The target was programmed cell death protein 6.

Target sequence: MAYYQQQQQQQQHRPPGNTMPDQSFLWNVFQRVDRDRSGVISDTELQQALSNGTWTPFNPATVNSIISMFDRDHKGGVNFNEFSGVWKYITDWQNIFRTYDRDNSGLIDKNELKQALSGFGYRLSEQFYDVLIKKFDRQRRGQVAFDDFIQCCIVLQRLTDVFRRYDTDQDGWIQVSYEQYLTMIFSVV

Starting minibinder: QKEVIIILPDQEDIEDEDERSYVRIWKDENGNIIIRPHPVDYSAVAEYFFLIFENLPEILEALQ

The two are predicted to dock like this:
């Protein structure tokens, strides 16, 4: 028991995945974030609890996207059971981002973004990384912060999922009515 | 009738069309929208769709 608990407390190069603190720790974090004690963490409460490492507010689109992923009842927030998923999701992204943010500045540049997305299995043109930085770098520094990096990854995954959804016979073609085409567009926004 | 071709960046100098990466978009006889990437590669489709969405008004006008 002592080796197990001490090893978890001294993880300086913690592997990615499900190595979570116990439920007592998560419950204490949940209660501190749930400021109105409603039992549901709102977009505003989650945003205020998150840091992008650059002294600017966490990207509200990213906060909303994360809430939406885990809010199964469409109640505008996450309860404690859902919050453990949110914690794991953010922690996994922090570990990934830390791998590429070598100077611990809270920002990754074009080459680091390319390394990250290529490691996820994306095959993107070289100039497309410039497009991604221009689109997602809210701070206009030519680099992406942690929150904007997550949003970029979320959008890329949504675009890939749209193609898979509509390529139902997996022949590499999409054939849709005009109304389905508009529905497809609205599903990404 | 009409089609839109979006060639990925850095592909326009490639002379052999079969070696280029692009997406073709057209309207069929029934008014359906057809989207066909070349090559078919799910690891790359996010870029094609990003470019489609960024240029959507122009694509819709061209397909009239």
């Amino acid at each position: 028991m002592a080796y197990y608990q001490q090893q978890q407390q001294q993880q300086q190069h913690r592997p990615p995945g499900n190595t979570m603190p116990d439920q007592s720790f998560l419950w204490n974090v949940f209660q501190r974030v749930d400021r109105d004690r409603s039992g549901v963490i709102s977009d505003t409460e989650l945003q205020q609890a998150l840091s992008n490492g650059t002294w600017t507010p966490f990207n509200p689109a990213t906060v909303n996207s994360i809430i939406s992923m885990f809010d199964r009842d469409h109640k505008g927030g996450v309860n404690f059971n859902e919050f453990s998923g949110v914690w794991k999701y953010i922690t996994d992204w922090q570990n990934i981002f830390r791998t590429y943010d070598r100077d611990n500045s809270g920002l990754i540049d074009k080459n680091e973004l390319k390394q990250a997305l290529s490691g996820f299995g994306y095959r993107l043109s070289e100039q497309f990384y410039d497009v991604l930085i221009k689109k997602f770098d809210r701070q206009r520094r030519g680099q992406v912060a942690f929150d904007d990096f997550i949003q970029c990854c979320i959008v890329l995954q949504r675009l890939t999922d749209v193609f898979r959804r509509y390529d139902t016979d997996q022949d590499g073609w999409i054939q849709v009515s005009y109304e389905q085409y508009l529905t497809m567009i609205f599903s990404v926004v | 009738q009409k089609e839109v071709i979006i060639i990925l960046p850095d592909q326009e100098d490639i002379e052999d069309e079969d070696e280029r990466s692009y997406v073709r978009i057209w309207k069929d006889e029934n008014g359906n929208i057809i989207i066909r990437p070349h090559p078919v590669d799910y690891s790359a489709v996010a870029e094609y769709f990003f470019l489609i969405f960024e240029n959507l008004p122009e694509i819709l006008e061209a397909l009239q």

All structures and binding effects here were computed, not measured, and may be mistaken.

## Design 1

Two binder swaps came together: E to R at position 47 and E to D at position 54. In the helix, E47 had hydrogen-bonded to target S125 and touched F128, while E54 formed a salt bridge with target K135. The variant was dropped, with far worse predicted binding. No reliable pose emerged; charge reversal or shortened reach may have broken those polar links.

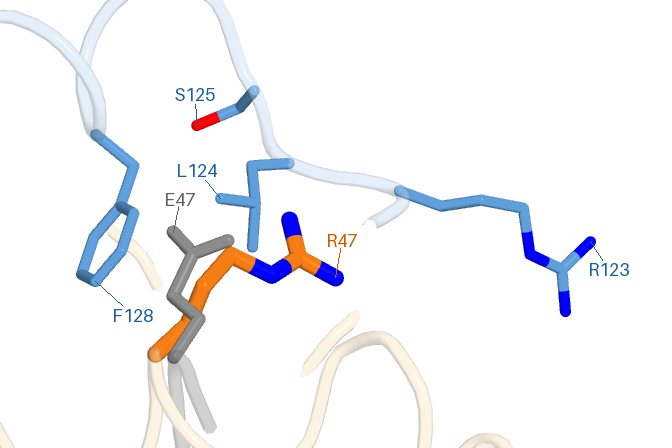
E to R at position 47 near target S125 and F128, with the old side chain gray, the new orange and target residues blue. In every panel, a dashed line is a polar contact in that particular model; the text goes by what most predictions agree on, which may be fewer bonds.

## Design 2

A to W at position 44 replaced a loop residue that grazed target R123. The predicted effect on binding was detrimental. The binder could not be placed confidently, so poor accommodation of the bulky ring was only a guess.

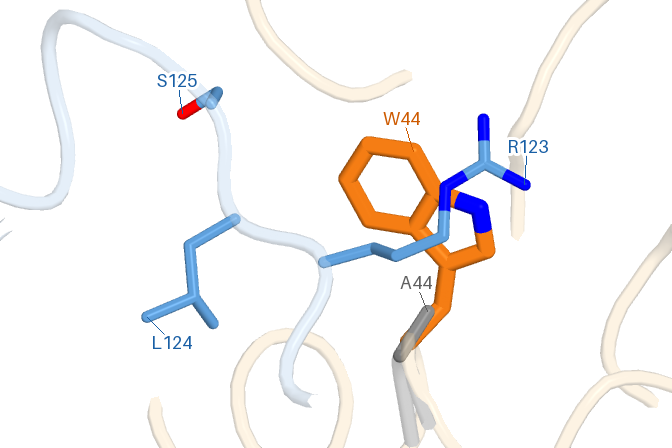
A to W at position 44, near target R123, L124 and S125.

## Design 3

I to E at position 34 changed a third-strand residue resting on target Q175. The modelled interaction was essentially undisturbed, and the starting design remained the incumbent. Glutamate added a hydrogen bond to Q175, perhaps only repaying the cost of shedding water.

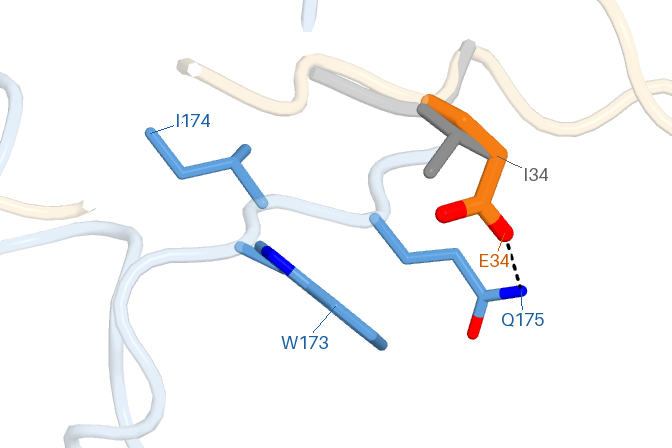
I to E at position 34, near target W173 and Q175.

## Design 4

R to W at position 36 accompanied L to H at position 60. Strand residue R36 had touched target W173, and helix residue L60 target Y178 and Y181. The prediction was an improvement, and both swaps entered the incumbent.

W36 stayed against W173, H60 only brushed Y178, and binder I52 gained target Y181, although binder E54 lost its salt bridge. Pairing two tryptophans may have helped, but neither swap was tested alone.

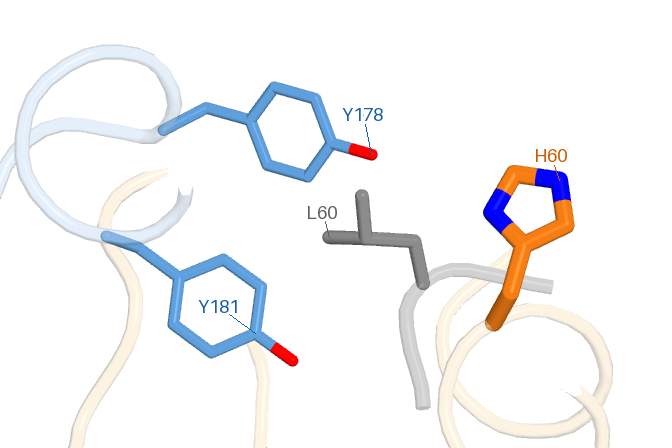
L to H at position 60, near target Y178 and Y181.

## Design 5

I to M at position 34 altered a side chain now touching target W173 and Q175. This variant was predicted to bind worse and was discarded. Methionine kept both neighbors while contacts elsewhere came and went, leaving no clear explanation.

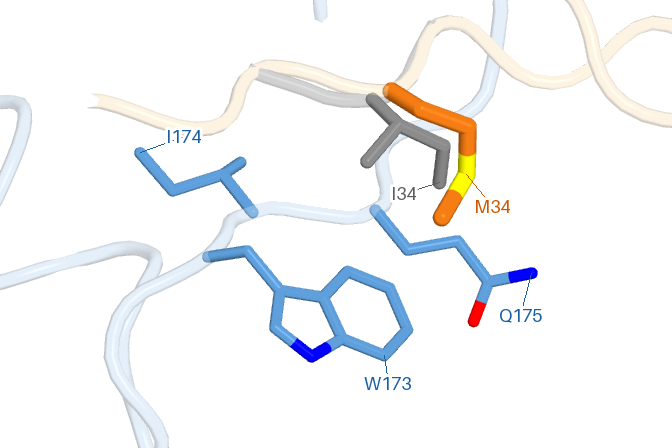
I to M at position 34, near target W173 and Q175.

## Design 6

P to F at position 37 replaced a third-strand proline lying against target F163. The swap reinforced the predicted interaction and was carried forward.

F37 touched target F163 and I174 and formed a backbone hydrogen bond with I174. The pose shifted, pairing binder I35 with target V176 and binder I33 with target Y178. Unlike proline, phenylalanine offers a backbone NH and an aromatic ring, so both strand pairing and packing plausibly benefited.

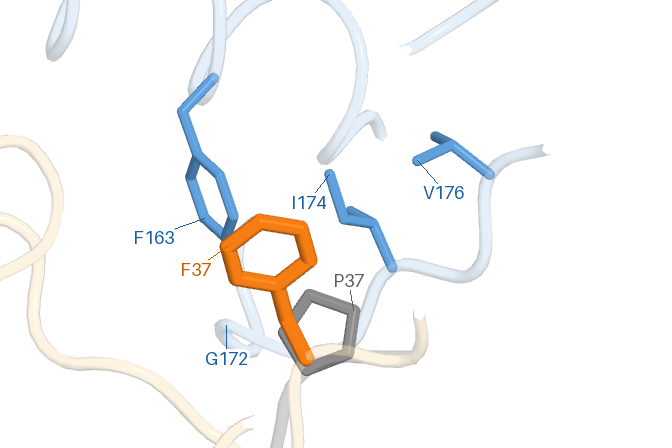
P to F at position 37 near target F163 and I174, with the old binder overlaid on the new pose.

## Design 7

H to V at position 38 came with A to M at position 46. Strand residue H38 had contacted target W173; helix residue A46 sat against target L156 and L159. The computed result was a large setback. V38 retained W173, and M46 additionally reached target Y122 and T160. Methionine may have crowded the site, though losing histidine could also have mattered.

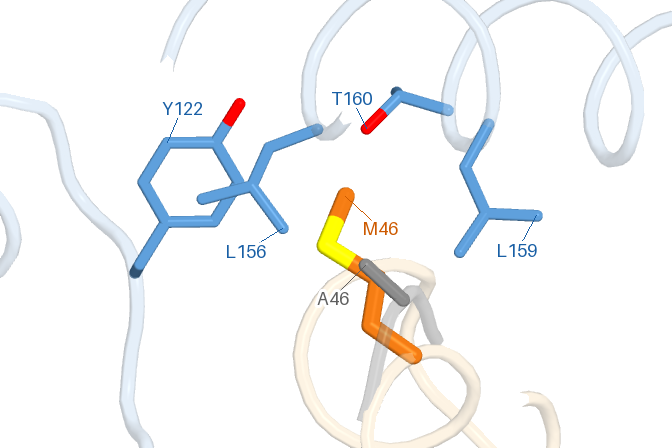
A to M at position 46, near target Y122, L156, L159 and T160.

## Design 8

L to I at position 56 reshaped a helix residue touching target Y178. The variant brought no predicted gain or loss, so leucine stayed. Isoleucine, similarly sized and nonpolar, kept the contact.

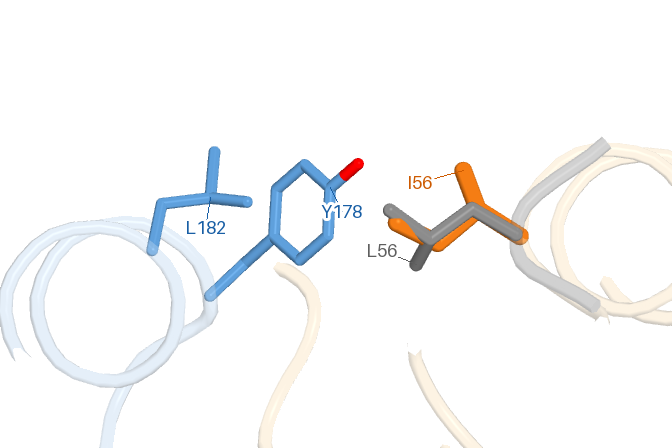
L to I at position 56, near target Y178 and L182.

## Design 9

P to G at position 39 changed a loop residue that skimmed target G172 and W173. The effect on predicted binding was favorable, making this the incumbent. G39 formed a backbone hydrogen bond with G172, and binder W36 gained target I174. Glycine's flexibility and free NH probably let the loop settle against the target backbone.

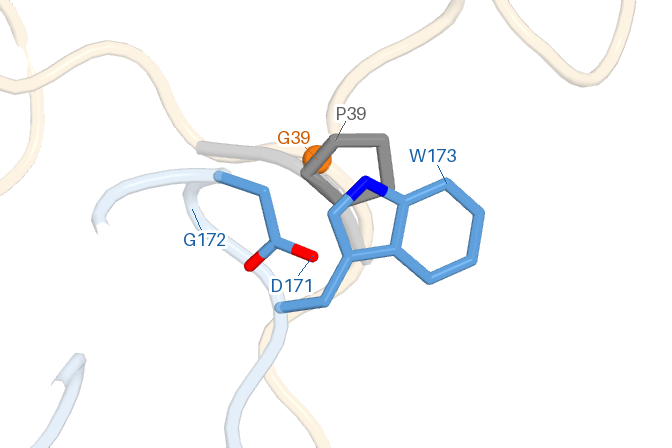
P to G at position 39, near target D171, G172 and W173.

## Design 10

I to K at position 52 put a charge where the helix met target Y181. The modelled interaction was severely undermined. Lysine found no steady partner, and binder I33 slipped back to pairing with target V176. The lost hydrophobic contact may have helped hold both helix and strand in place.

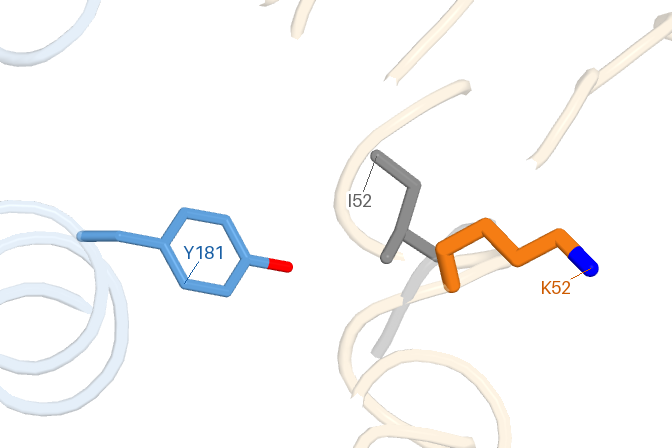
I to K at position 52, near target Y181.

## Design 11

A to E at position 44 revisited the loop alanine, which lightly touched target R123 and L124. In the prediction this was a neutral change, and it was not kept. Glutamate formed a salt bridge with R123, but such pairs often add little where water competes for the charges.

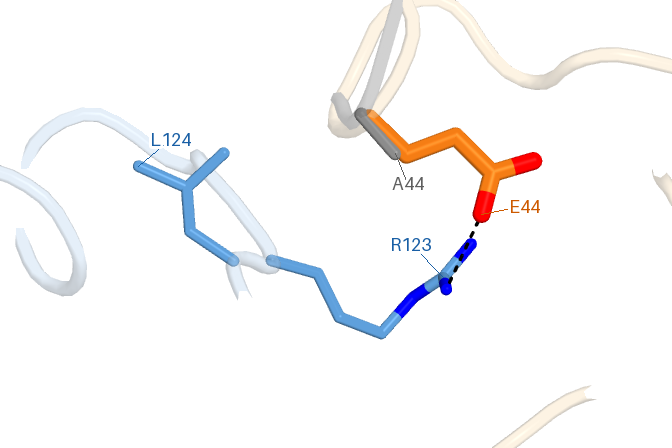
A to E at position 44, near target R123 and L124.

## Design 12

L to A at position 56 trimmed the side chain resting on target Y178. The variant was expected to bind about as well, and the incumbent stood. Alanine scarcely reached Y178, suggesting that this contact contributed little.

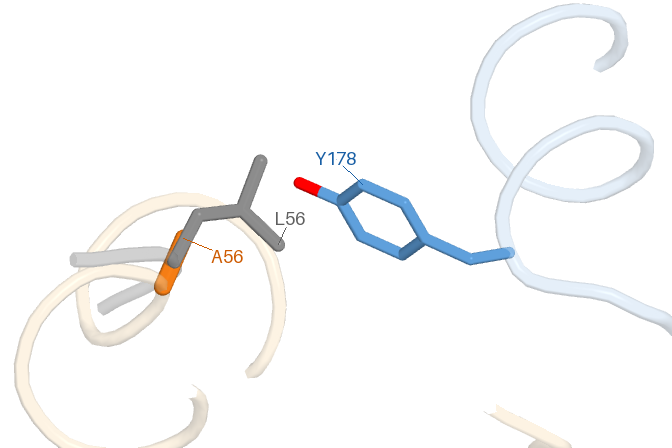
L to A at position 56, near target Y178.

## Design 13

I to L at position 34 moved a branch in the side chain beside target Q175. The computed effect on binding was neutral, so isoleucine remained. Leucine only grazed target Q175, V176 and S177, implying that close packing here was dispensable.

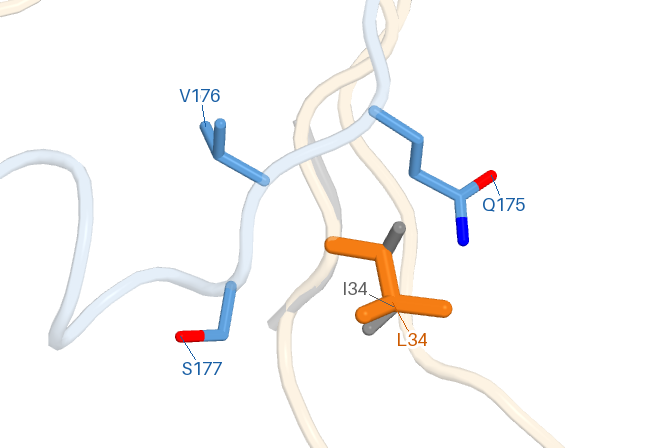
I to L at position 34, near target Q175, V176 and S177.

## Design 14

D to E at position 18 lengthened a loop residue in faint contact with target W173. The predicted interaction was undisturbed, and the swap was left behind. Glutamate kept the same charge and the same marginal contact.

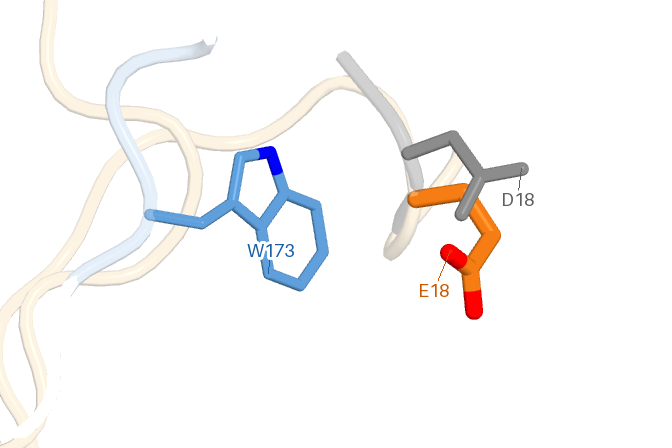
D to E at position 18, near target W173.

## Design 15

F to L at position 37 removed the ring lying against target F163 and I174. This was a major predicted setback. Leucine kept both neighbors and the backbone hydrogen bond, so the contacts alone did not explain it. The broader phenyl ring presumably filled the space better.

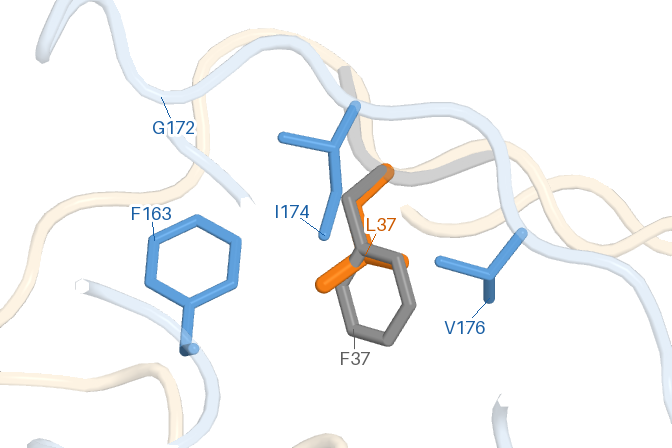
F to L at position 37, near target F163 and I174.

## Design 16

L to I at position 56, beside target Y178, was repeated on the incumbent that now carried G39. Again the variant showed no predicted gain or loss and was not adopted. Isoleucine preserved the contact.

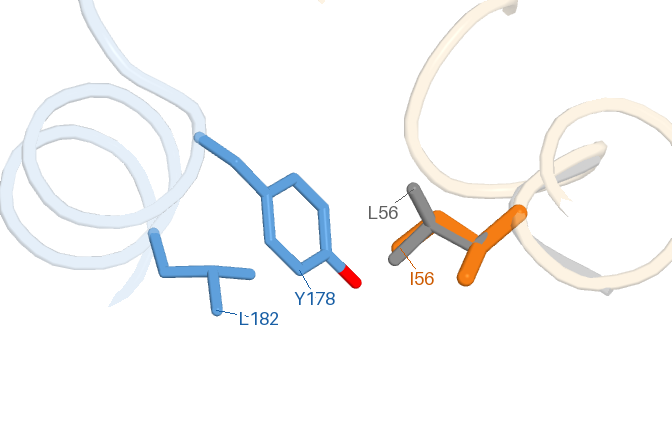
L to I at position 56, with target Y178 and L182.

## Design 17

F to H at position 37 placed a smaller, polar ring where phenylalanine met target F163 and I174. The effect on modelled binding was strongly detrimental. Local contacts survived, but binder F50 lost target F136, and binder F53 its hydrogen bond to target Y181. Together with leucine's result, this suggested a need for both size and hydrophobicity.

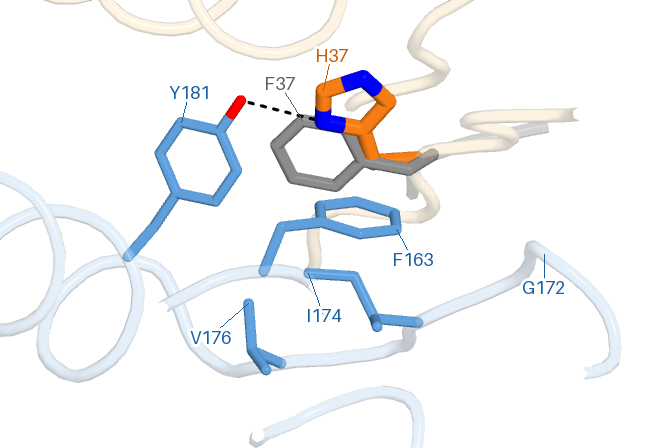
F to H at position 37, near target F163, I174 and Y181.

## Design 18

F to Y at position 49 added a hydroxyl to a helix residue surrounded by target L159, F163, Y181, M184 and I185. The swap weakened the predicted interaction. Tyrosine kept those contacts, but binder F50 lost target F136 and V155. Burying a polar group was probably costly and may have nudged the helix.

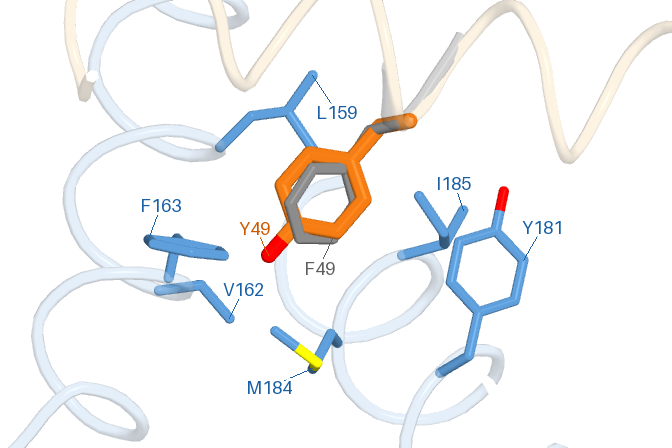
F to Y at position 49, near target L159, F163, Y181 and M184.

## What the predictions favored

The best was design 9, predicted to bind far better than the start. It carried R to W at position 36, P to F at position 37, P to G at position 39 and L to H at position 60.

Final sequence: QKEVIIILPDQEDIEDEDERSYVRIWKDENGNIIIWFHGVDYSAVAEYFFLIFENLPEIHEALQ

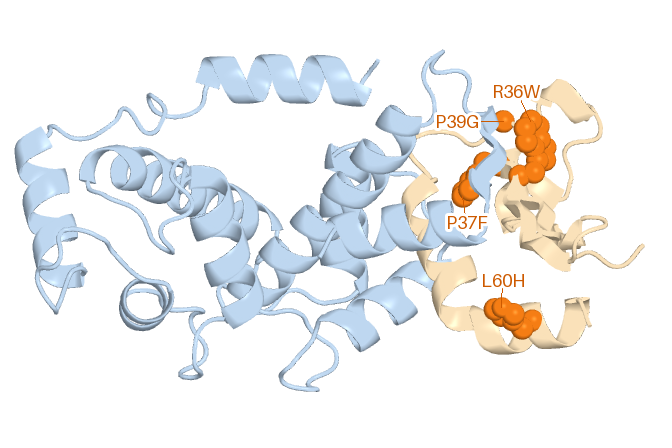
The final complex, with the target pale blue, the binder pale orange and side chains changed from the start as orange spheres.

The predictions favored a binder strand and loop whose backbone, at positions 33, 35, 37, 39 and 40, paired with the target between G172 and Y178. Phenylalanine suited position 37 and glycine position 39, each outperforming proline. Tryptophan at 36 lay against target W173, though its benefit was never separated from that of histidine at 60.

In the helix, the favored face was hydrophobic: F49 and F50 around target L159, and I52 and F53 against target Y181. Binder Y42, S43, E47 and E54 supplied polar links to target D167, R123, S125 and K135, respectively, though none was tested alone. Positions 18 and 56 tolerated the swaps tried, and extra polar bonds at 34 and 44 brought no predicted gain.

The predictions argued against leucine or histidine at 37, lysine at 52, tyrosine at 49, tryptophan at 44 and methionine at 34. On the less certain evidence of paired swaps, they also favored keeping histidine at 38, a small side chain at 46 and glutamates at 47 and 54.